The binder covers a patch of strands and loops on a DUF4280 domain-containing protein, where small hydrophobic side chains lie among charged ones. Every structure and binding effect described here comes from prediction rather than measurement.

Target sequence: MPGYLLTTATVATCPHGGSASFTASQDRVLADGAPVLVVSDSTTIAGCPFMVGNVASPCTTVRWQAPAVRVTAGDPVLLDTSVGLCLSAASAPQGTLQISTNQSKVEGT

Starting minibinder, 86 residues: SPPNRIPFTLEVGGVTIPLTLQANFSRRDERRFRRFMRRLRREGWASMSEDELRRLFDELRALLSSASAREAVEDLFNIMVGLRDQ

Structure prediction before any mutation:
């Protein structure tokens, strides 16, 4: 499925308002001035206020699915059509990452 | 020495795609890379077979003096193949 490449400059939040931070494993190829992300790159979430009942269950990490099929930079790149599962500290899926800003110039499959 | 940034553009299906390579390119290798990219544009890289494009990229990579530049060009090849196949 085609999509625009995600970068370290991508702005994304969990469904509860927590902010994503991306760590790129490579800085050799930049899209719109920022390193391109791959499926194996670490994505963490800070500031998620999610509660299950009265017990805090913040999203802390993201597990990526559906990366690019053709475009790689050592590993498949992440696209704005990829699926980021937001996980609690107990690795419980609590929704999908919501991308609010991303570059719209470099698209791939 | 610190890696340098080499901005360039690709044309795919009438769309201009801005990319940047960041690697340890000598001044000479940067000129080789830029000349190579002009050749790819002139010869219509988007219509080349993947095997032909691979061979051209292998030729460039063999001329580059640093490992980081060779790695960056290899990544670029893989990205360009994926960009044109949409």
């Amino acid at each position: 499925m085609p999509g625009y490449l995600l970068t370290t400059a991508t702005v994304a939040t969990c469904p509860h308002g927590g902010s994503a931070s991306f760590t790129a494993s490579q800085d050799r190829v930049l899209a719109d001035g920022a390193p391109v992300l791959v499926v194996s790159d670490s994505t963490t979430i800070a500031g998620c206020p999610f509660m299950v009942g009265n017990v805090a269950s913040p999203c802390t990490t993201v597990r990526w699915q559906a990366p690019a099929v053709r475009v790689t930079a050592g590993d498949p790149v992440l696209l704005d059509t990829s699926v980021g599962l937001c996980l609690s500290a107990a690795s419980a899926p609590q929704g999908t990452l919501q991308i609010s800003t991303n570059q719209s110039k470099v698209e791939g499959t | 020495s610190p890696p340098n940034r080499i901005p360039f553009t690709l044309e795919v299906g009438g769309v201009t795609i801005p990319l940047t390579l960041q690697a340890n390119f000598s001044r000479r290798d940067e000129r080789r890379f830029r000349r190579f990219m002009r050749r790819l544009r002139r010869e219509g890289w988007a219509s080349m077979s993947e095997d032909e494009l691979r061979r051209l990229f292998d030729e460039l990579r063999a001329l580059l003096s640093s490992a980081s530049a060779r790695e960056a060009v290899e990544d670029l090849f893989n990205i360009m193949v994926g960009l044109r196949d949409q």

## Variant 1: L19R

Leu19, in the binder's second strand, has no assignable contacts because the starting design cannot be placed reliably on the target. From what the model says, L19R likely diminishes binding. The placement stays uncertain, so contacts offer no explanation.

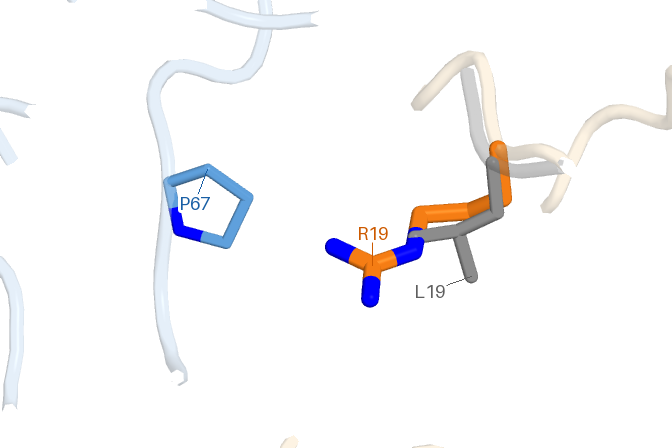
L19R near target Pro67, with the old binder laid onto the new pose, the old side chain gray, the new one orange and the target blue. Dashes in these pictures mark polar contacts in a single prediction; the text counts only contacts that most of the models share.

## Variant 2: I17S

Binder Ile17, on the same strand, also has no defined partners. With I17S, predicted binding improves, and the change is kept. The binder now settles with Ser17 grazing target Lys105 and Val106, perhaps because a small polar residue fits more easily beside that loop.

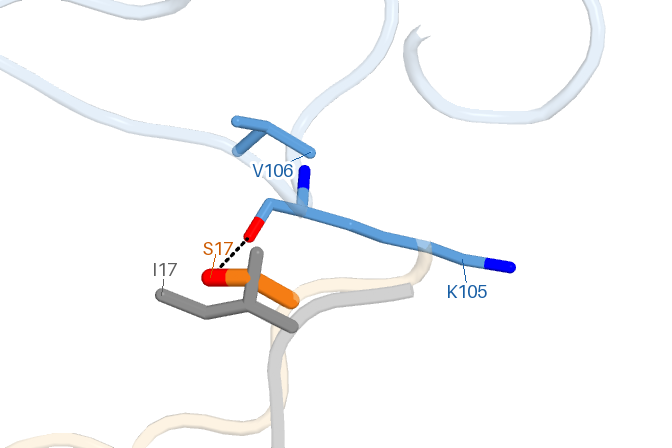
I17S beside target Lys105 and Val106.

## Variant 3: L76E

Leu76, in the binder's third helix, brushes target Val29. Computed affinity is compromised by L76E. The binder loses its defined position, plausibly because a charge is costly to bury against valine.

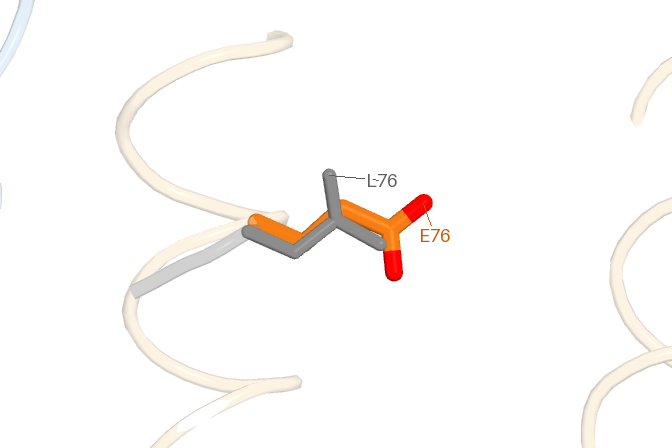
L76E, with no target residue close enough to draw.

## Variant 4: Q22L

Gln22, in the binder's second strand, hydrogen-bonds to the side chain and backbone of target Asp27. It also rests against target Arg28 and pairs with its backbone. Modelled binding deteriorates with Q22L versus the best design so far. No reliable arrangement emerges, which may reflect leucine's inability to replace the side-chain hydrogen bonds.

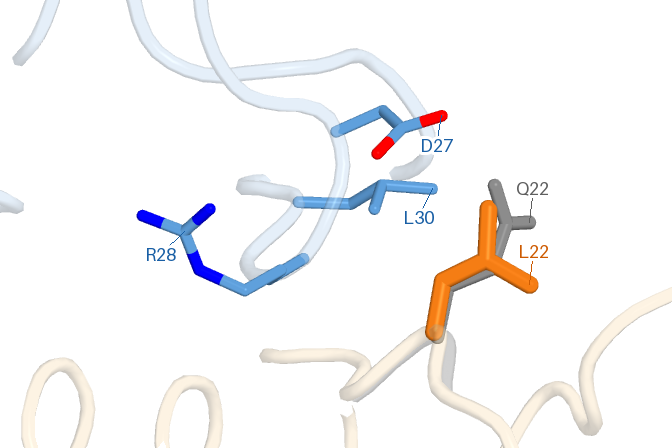
Q22L with target Asp27, Arg28 and Leu30.

## Variant 5: R5N

Arg5, in the binder's first strand, lightly contacts target Leu30 and Gly33. The model suggests that R5N weakens binding. The shorter asparagine reaches only Leu30, though so faint a lost contact is a thin explanation.

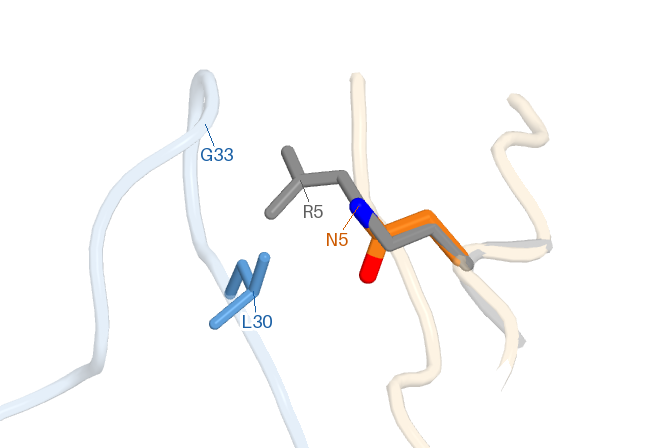
R5N near target Leu30 and Gly33.

## Variant 6: T16S

Thr16, in the binder's second strand, skims target Lys105. As for T16S, predicted binding is essentially unaffected, and threonine stays. Serine makes the same light contact, suggesting that the threonine methyl contributes little.

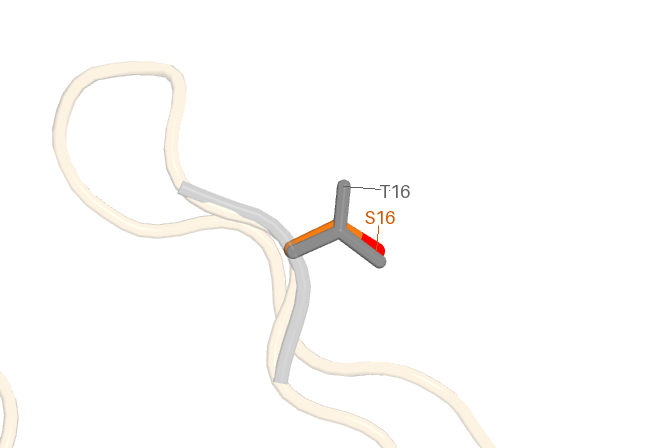
T16S, with no target residue in drawing range.

## Variant 7: V15R

Binder Val15, also in the second strand, just reaches target Lys105. Computed affinity is greatly improved by V15R, which is carried forward. Arg15 forms a salt bridge with target Glu107. Elsewhere, binder Pro18 gains contact with target Asp32, and binder Gly82 pairs backbones with target Thr109. The long, positive side chain probably anchors the strand and helps the rest seat.

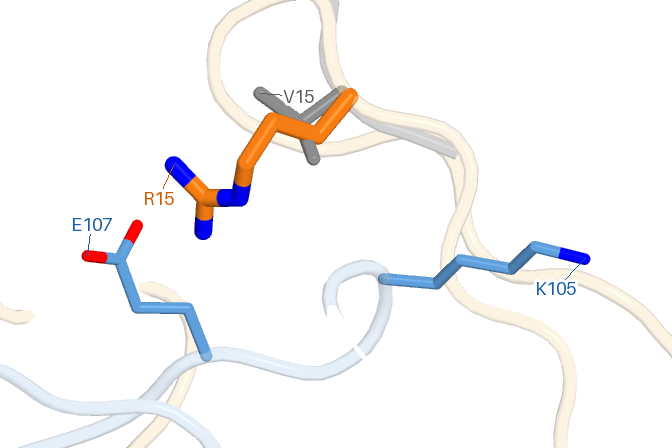
V15R with target Lys105 and Glu107.

## Variant 8: Q22K

Binder Gln22 still hydrogen-bonds to target Asp27 and lies along target Arg28, backbone to backbone. With Q22K, modelled binding deteriorates sharply versus the best design so far. The binder can no longer be placed with confidence, so lysine may be a poor substitute for the amide's hydrogen bonds.

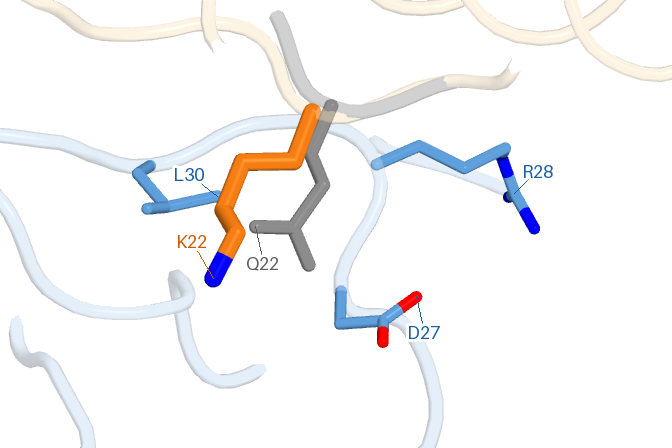
Q22K laid onto the earlier design's pose, with target Asp27, Arg28 and Leu30.

## Variant 9: L53R

Leu53, in the binder's second helix, makes no consistent target contact. According to the model, L53R likely enhances binding, and it is kept. Arg53 has no steady partner either, so the effect appears indirect. Binder Asn78 and Val81 gain hydrogen bonds to target Thr72 and Arg70, respectively, and binder Arg84 meets target Pro2. Meanwhile, binder Ser17 loosens from target Lys105 and Val106, and binder Leu83 from Val106.

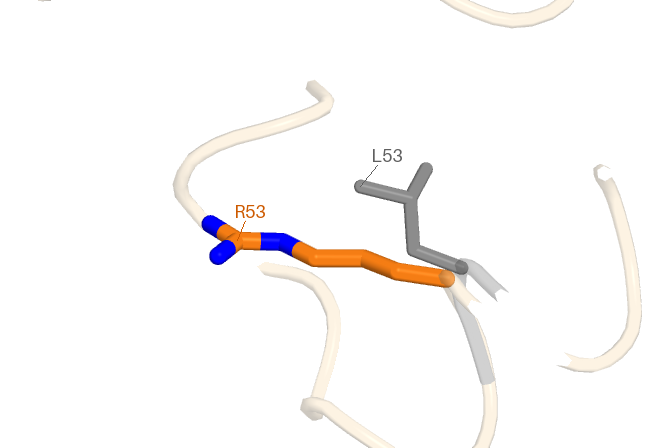
L53R, with no target residue near enough to show.

## Variant 10: Q22K

Q22K returns, now alongside binder Arg53, with Gln22 holding the same contacts to target Asp27 and Arg28. Predicted binding suffers. This time the complex is defined, and Lys22 keeps the Arg28 contacts while forming a salt bridge with Asp27. That charge pair apparently does not repay the loss of glutamine's hydrogen bonds.

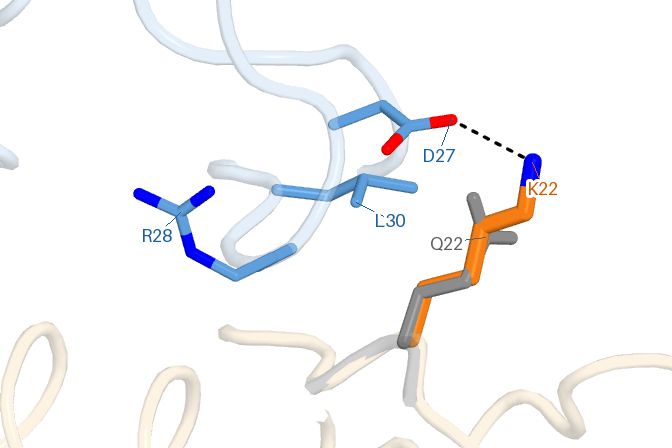
Q22K beside target Asp27, Arg28 and Leu30.

## Variant 11: L83F

Leu83, in the loop after the binder's third helix, grazes target Val71, Val106, Glu107 and Gly108. Expected affinity is severely compromised by L83F. The model finds no dependable placement, suggesting that the larger, rigid ring does not fit here.

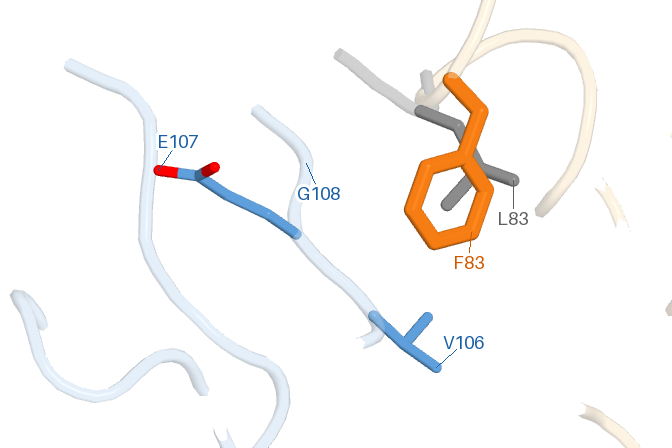
L83F laid onto the earlier design's pose, with target Val106, Glu107 and Gly108.

## Variant 12: D29E

Asp29, in the binder's first helix, has no lasting contact with the target. With D29E, modelled binding improves over the best design so far, and the change is retained. Glu29 also lacks a stable partner. Binder Glu71 gains a salt bridge with target Arg28 and binder Pro18 settles against target Val106, while binder Asn78 loses its backbone bond to target Thr72. The contacts do not explain how the change produces these shifts.

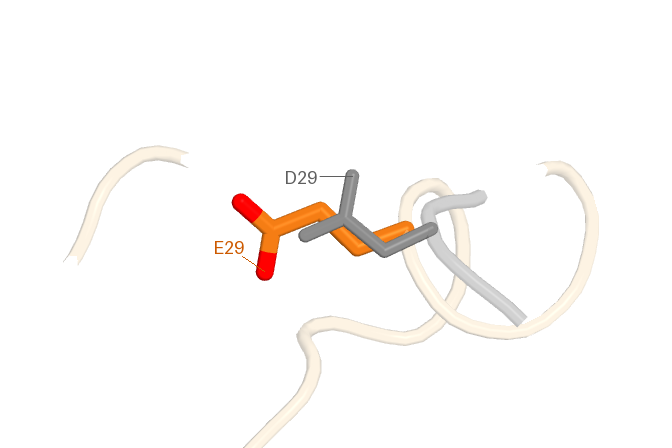
D29E, with no target residue close enough to appear.

## Variant 13: D75F

Asp75, in the binder's third helix, forms a salt bridge with target Arg28 and sits against target Ala73. The model indicates that D75F has little effect on binding, so aspartate stays. Phe75 spreads over target Gln26, Arg28, Ala73 and Gly74, while binder Gly82 loses a hydrogen bond to target Thr109. Broader packing seems to offset the lost salt bridge.

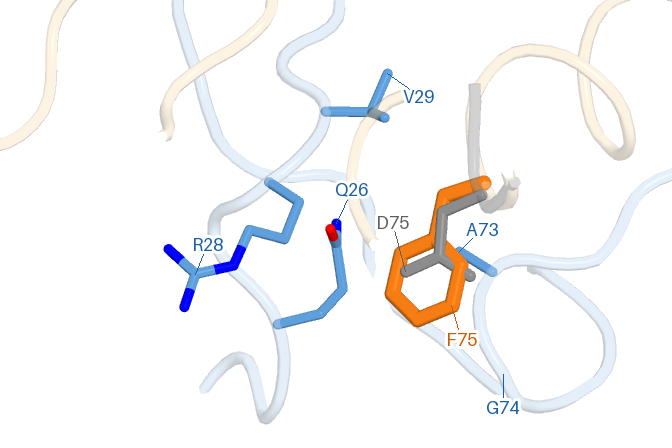
D75F with target Gln26, Arg28, Val29, Ala73 and Gly74.

## Variant 14: D75N

D75N removes the charge from the same binder aspartate, which contacts target Arg28 and Ala73. Predicted binding suffers heavily. Asn75 keeps Ala73 and hydrogen-bonds to target Gln26, but supplies neither the salt bridge nor a ring's broad packing, which likely explains the drop. Binder Pro18, Leu76 and Gly82 also lose contacts with target Val106, Val29 and Thr109, respectively.

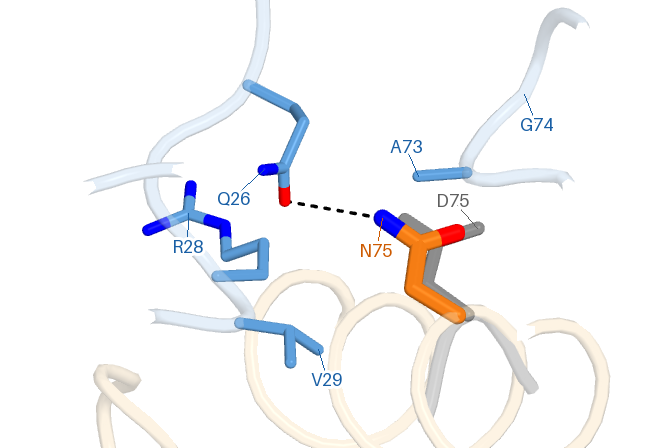
D75N with target Gln26, Arg28, Val29, Ala73 and Gly74.

## Variant 15: R84I

Arg84, in the binder's terminal loop, lies against target Pro2 and Glu107, holding the latter by a salt bridge and a backbone hydrogen bond. Computed affinity is reduced by R84I. Ile84 keeps the packing and backbone bond and extends to target Gly108 and Thr109, but this apparently cannot replace the charge pair. Binder Leu76 also slips from target Val29, and binder Gly82 loses a bond to Thr109.

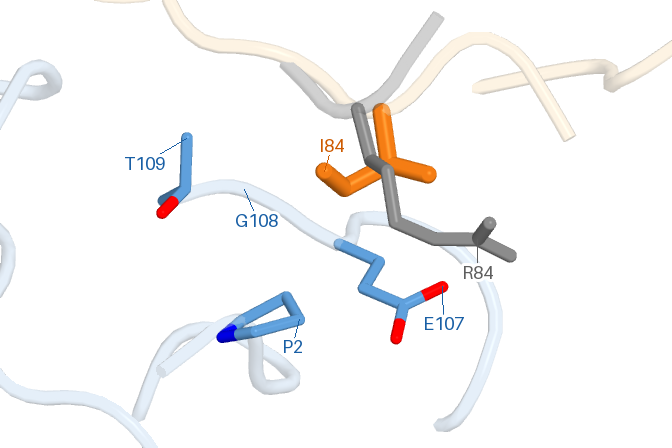
R84I among target Pro2, Glu107, Gly108 and Thr109.

## Variant 16: R15M

Binder Arg15 supplies the second strand's salt bridge to target Glu107. With R15M, modelled binding falls below that of the best design so far. Met15 leans on target Lys105 instead, and binder Gly82 loses a bond to target Thr109. Methionine is long but neutral, so arginine's advantage probably depends on its charge.

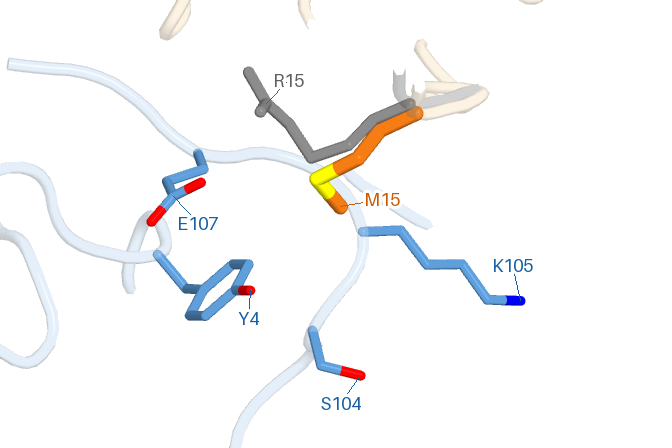
R15M with target Tyr4, Ser104, Lys105 and Glu107.

## Variant 17: Q22R

Binder Gln22 now hydrogen-bonds to the backbones of target Asp27 and Arg28 and rests against Arg28. By the model's account, Q22R likely leaves binding about the same, and glutamine stays. Arg22 preserves the Arg28 contacts and forms a salt bridge with Asp27, while binder Glu50 loses its bridge to target Arg70. Arginine's flat, hydrogen-bonding head may mimic glutamine better than lysine does, although the surrounding designs differ.

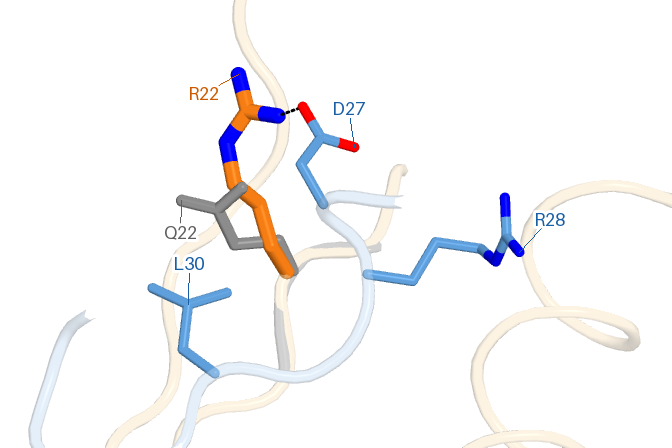
Q22R beside target Asp27, Arg28 and Leu30.

## Variant 18: L19Y

Leu19, in the binder's second strand, now nestles against target Ala31 and Val106. With L19Y, predicted binding suffers greatly. Tyr19 retains only Val106, and binder Pro18, Glu71 and Gly82 lose interactions with target Val106, Arg28 and Thr109, respectively. The bulky ring probably fits this hydrophobic spot poorly and shifts the wider interface.

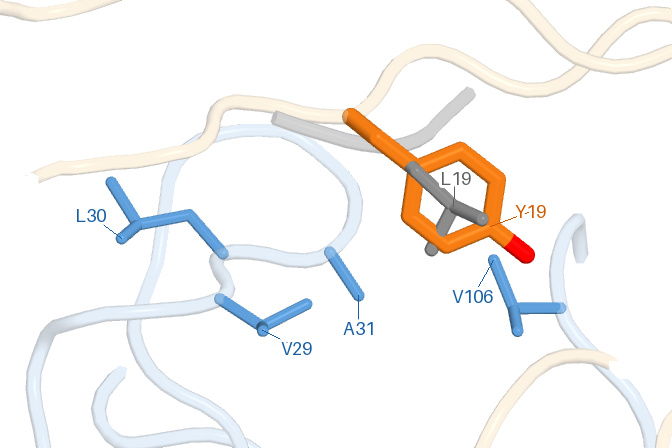
L19Y with target Val29, Leu30, Ala31 and Val106.

## The resulting design

The best design overall carries I17S, V15R, L53R and D29E. It is predicted to bind far better than the start, with a confidently modelled interface.

Final sequence: SPPNRIPFTLEVGGRTSPLTLQANFSRREERRFRRFMRRLRREGWASMSEDERRRLFDELRALLSSASAREAVEDLFNIMVGLRDQ

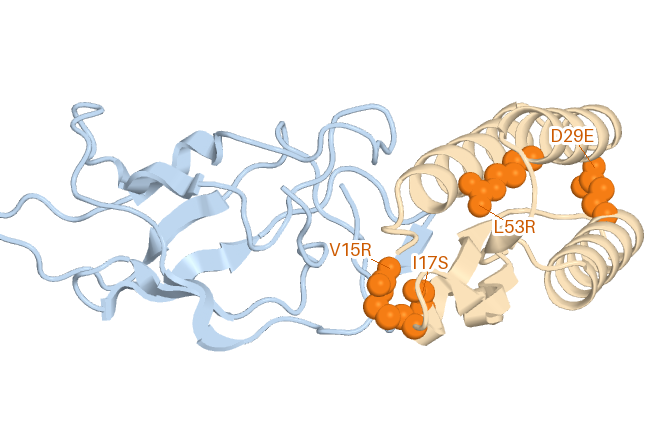
The final complex, with the target pale blue, the binder pale orange and side chains that differ from the start as orange spheres.

## What this target wants

The predictions favor a binder strand whose Pro18, Thr20 and Gln22 pair with the backbone of target Asp32, Leu30 and Arg28. Beside it, aliphatic binder residues Leu19, Leu76, Ile79 and Leu83 cover target Val29, Ala31, Val71 and Val106.

Around that core, they favor complementary charges: binder Arg15 and Arg84 at target Glu107, and binder Glu71 and Asp75 at target Arg28. On the binder, phenylalanine serves about as well at 75, position 22 takes glutamine or arginine, and serine is preferred to isoleucine at 17. Binder Arg53 and Glu29 help in the model without steady target contact, so their benefit may not transfer to other designs.

The predictions argue against tyrosine or arginine at binder position 19, phenylalanine at 83, glutamate at 76, leucine or lysine at 22, asparagine at 5 or 75, and giving up the positive charge at 15 or 84.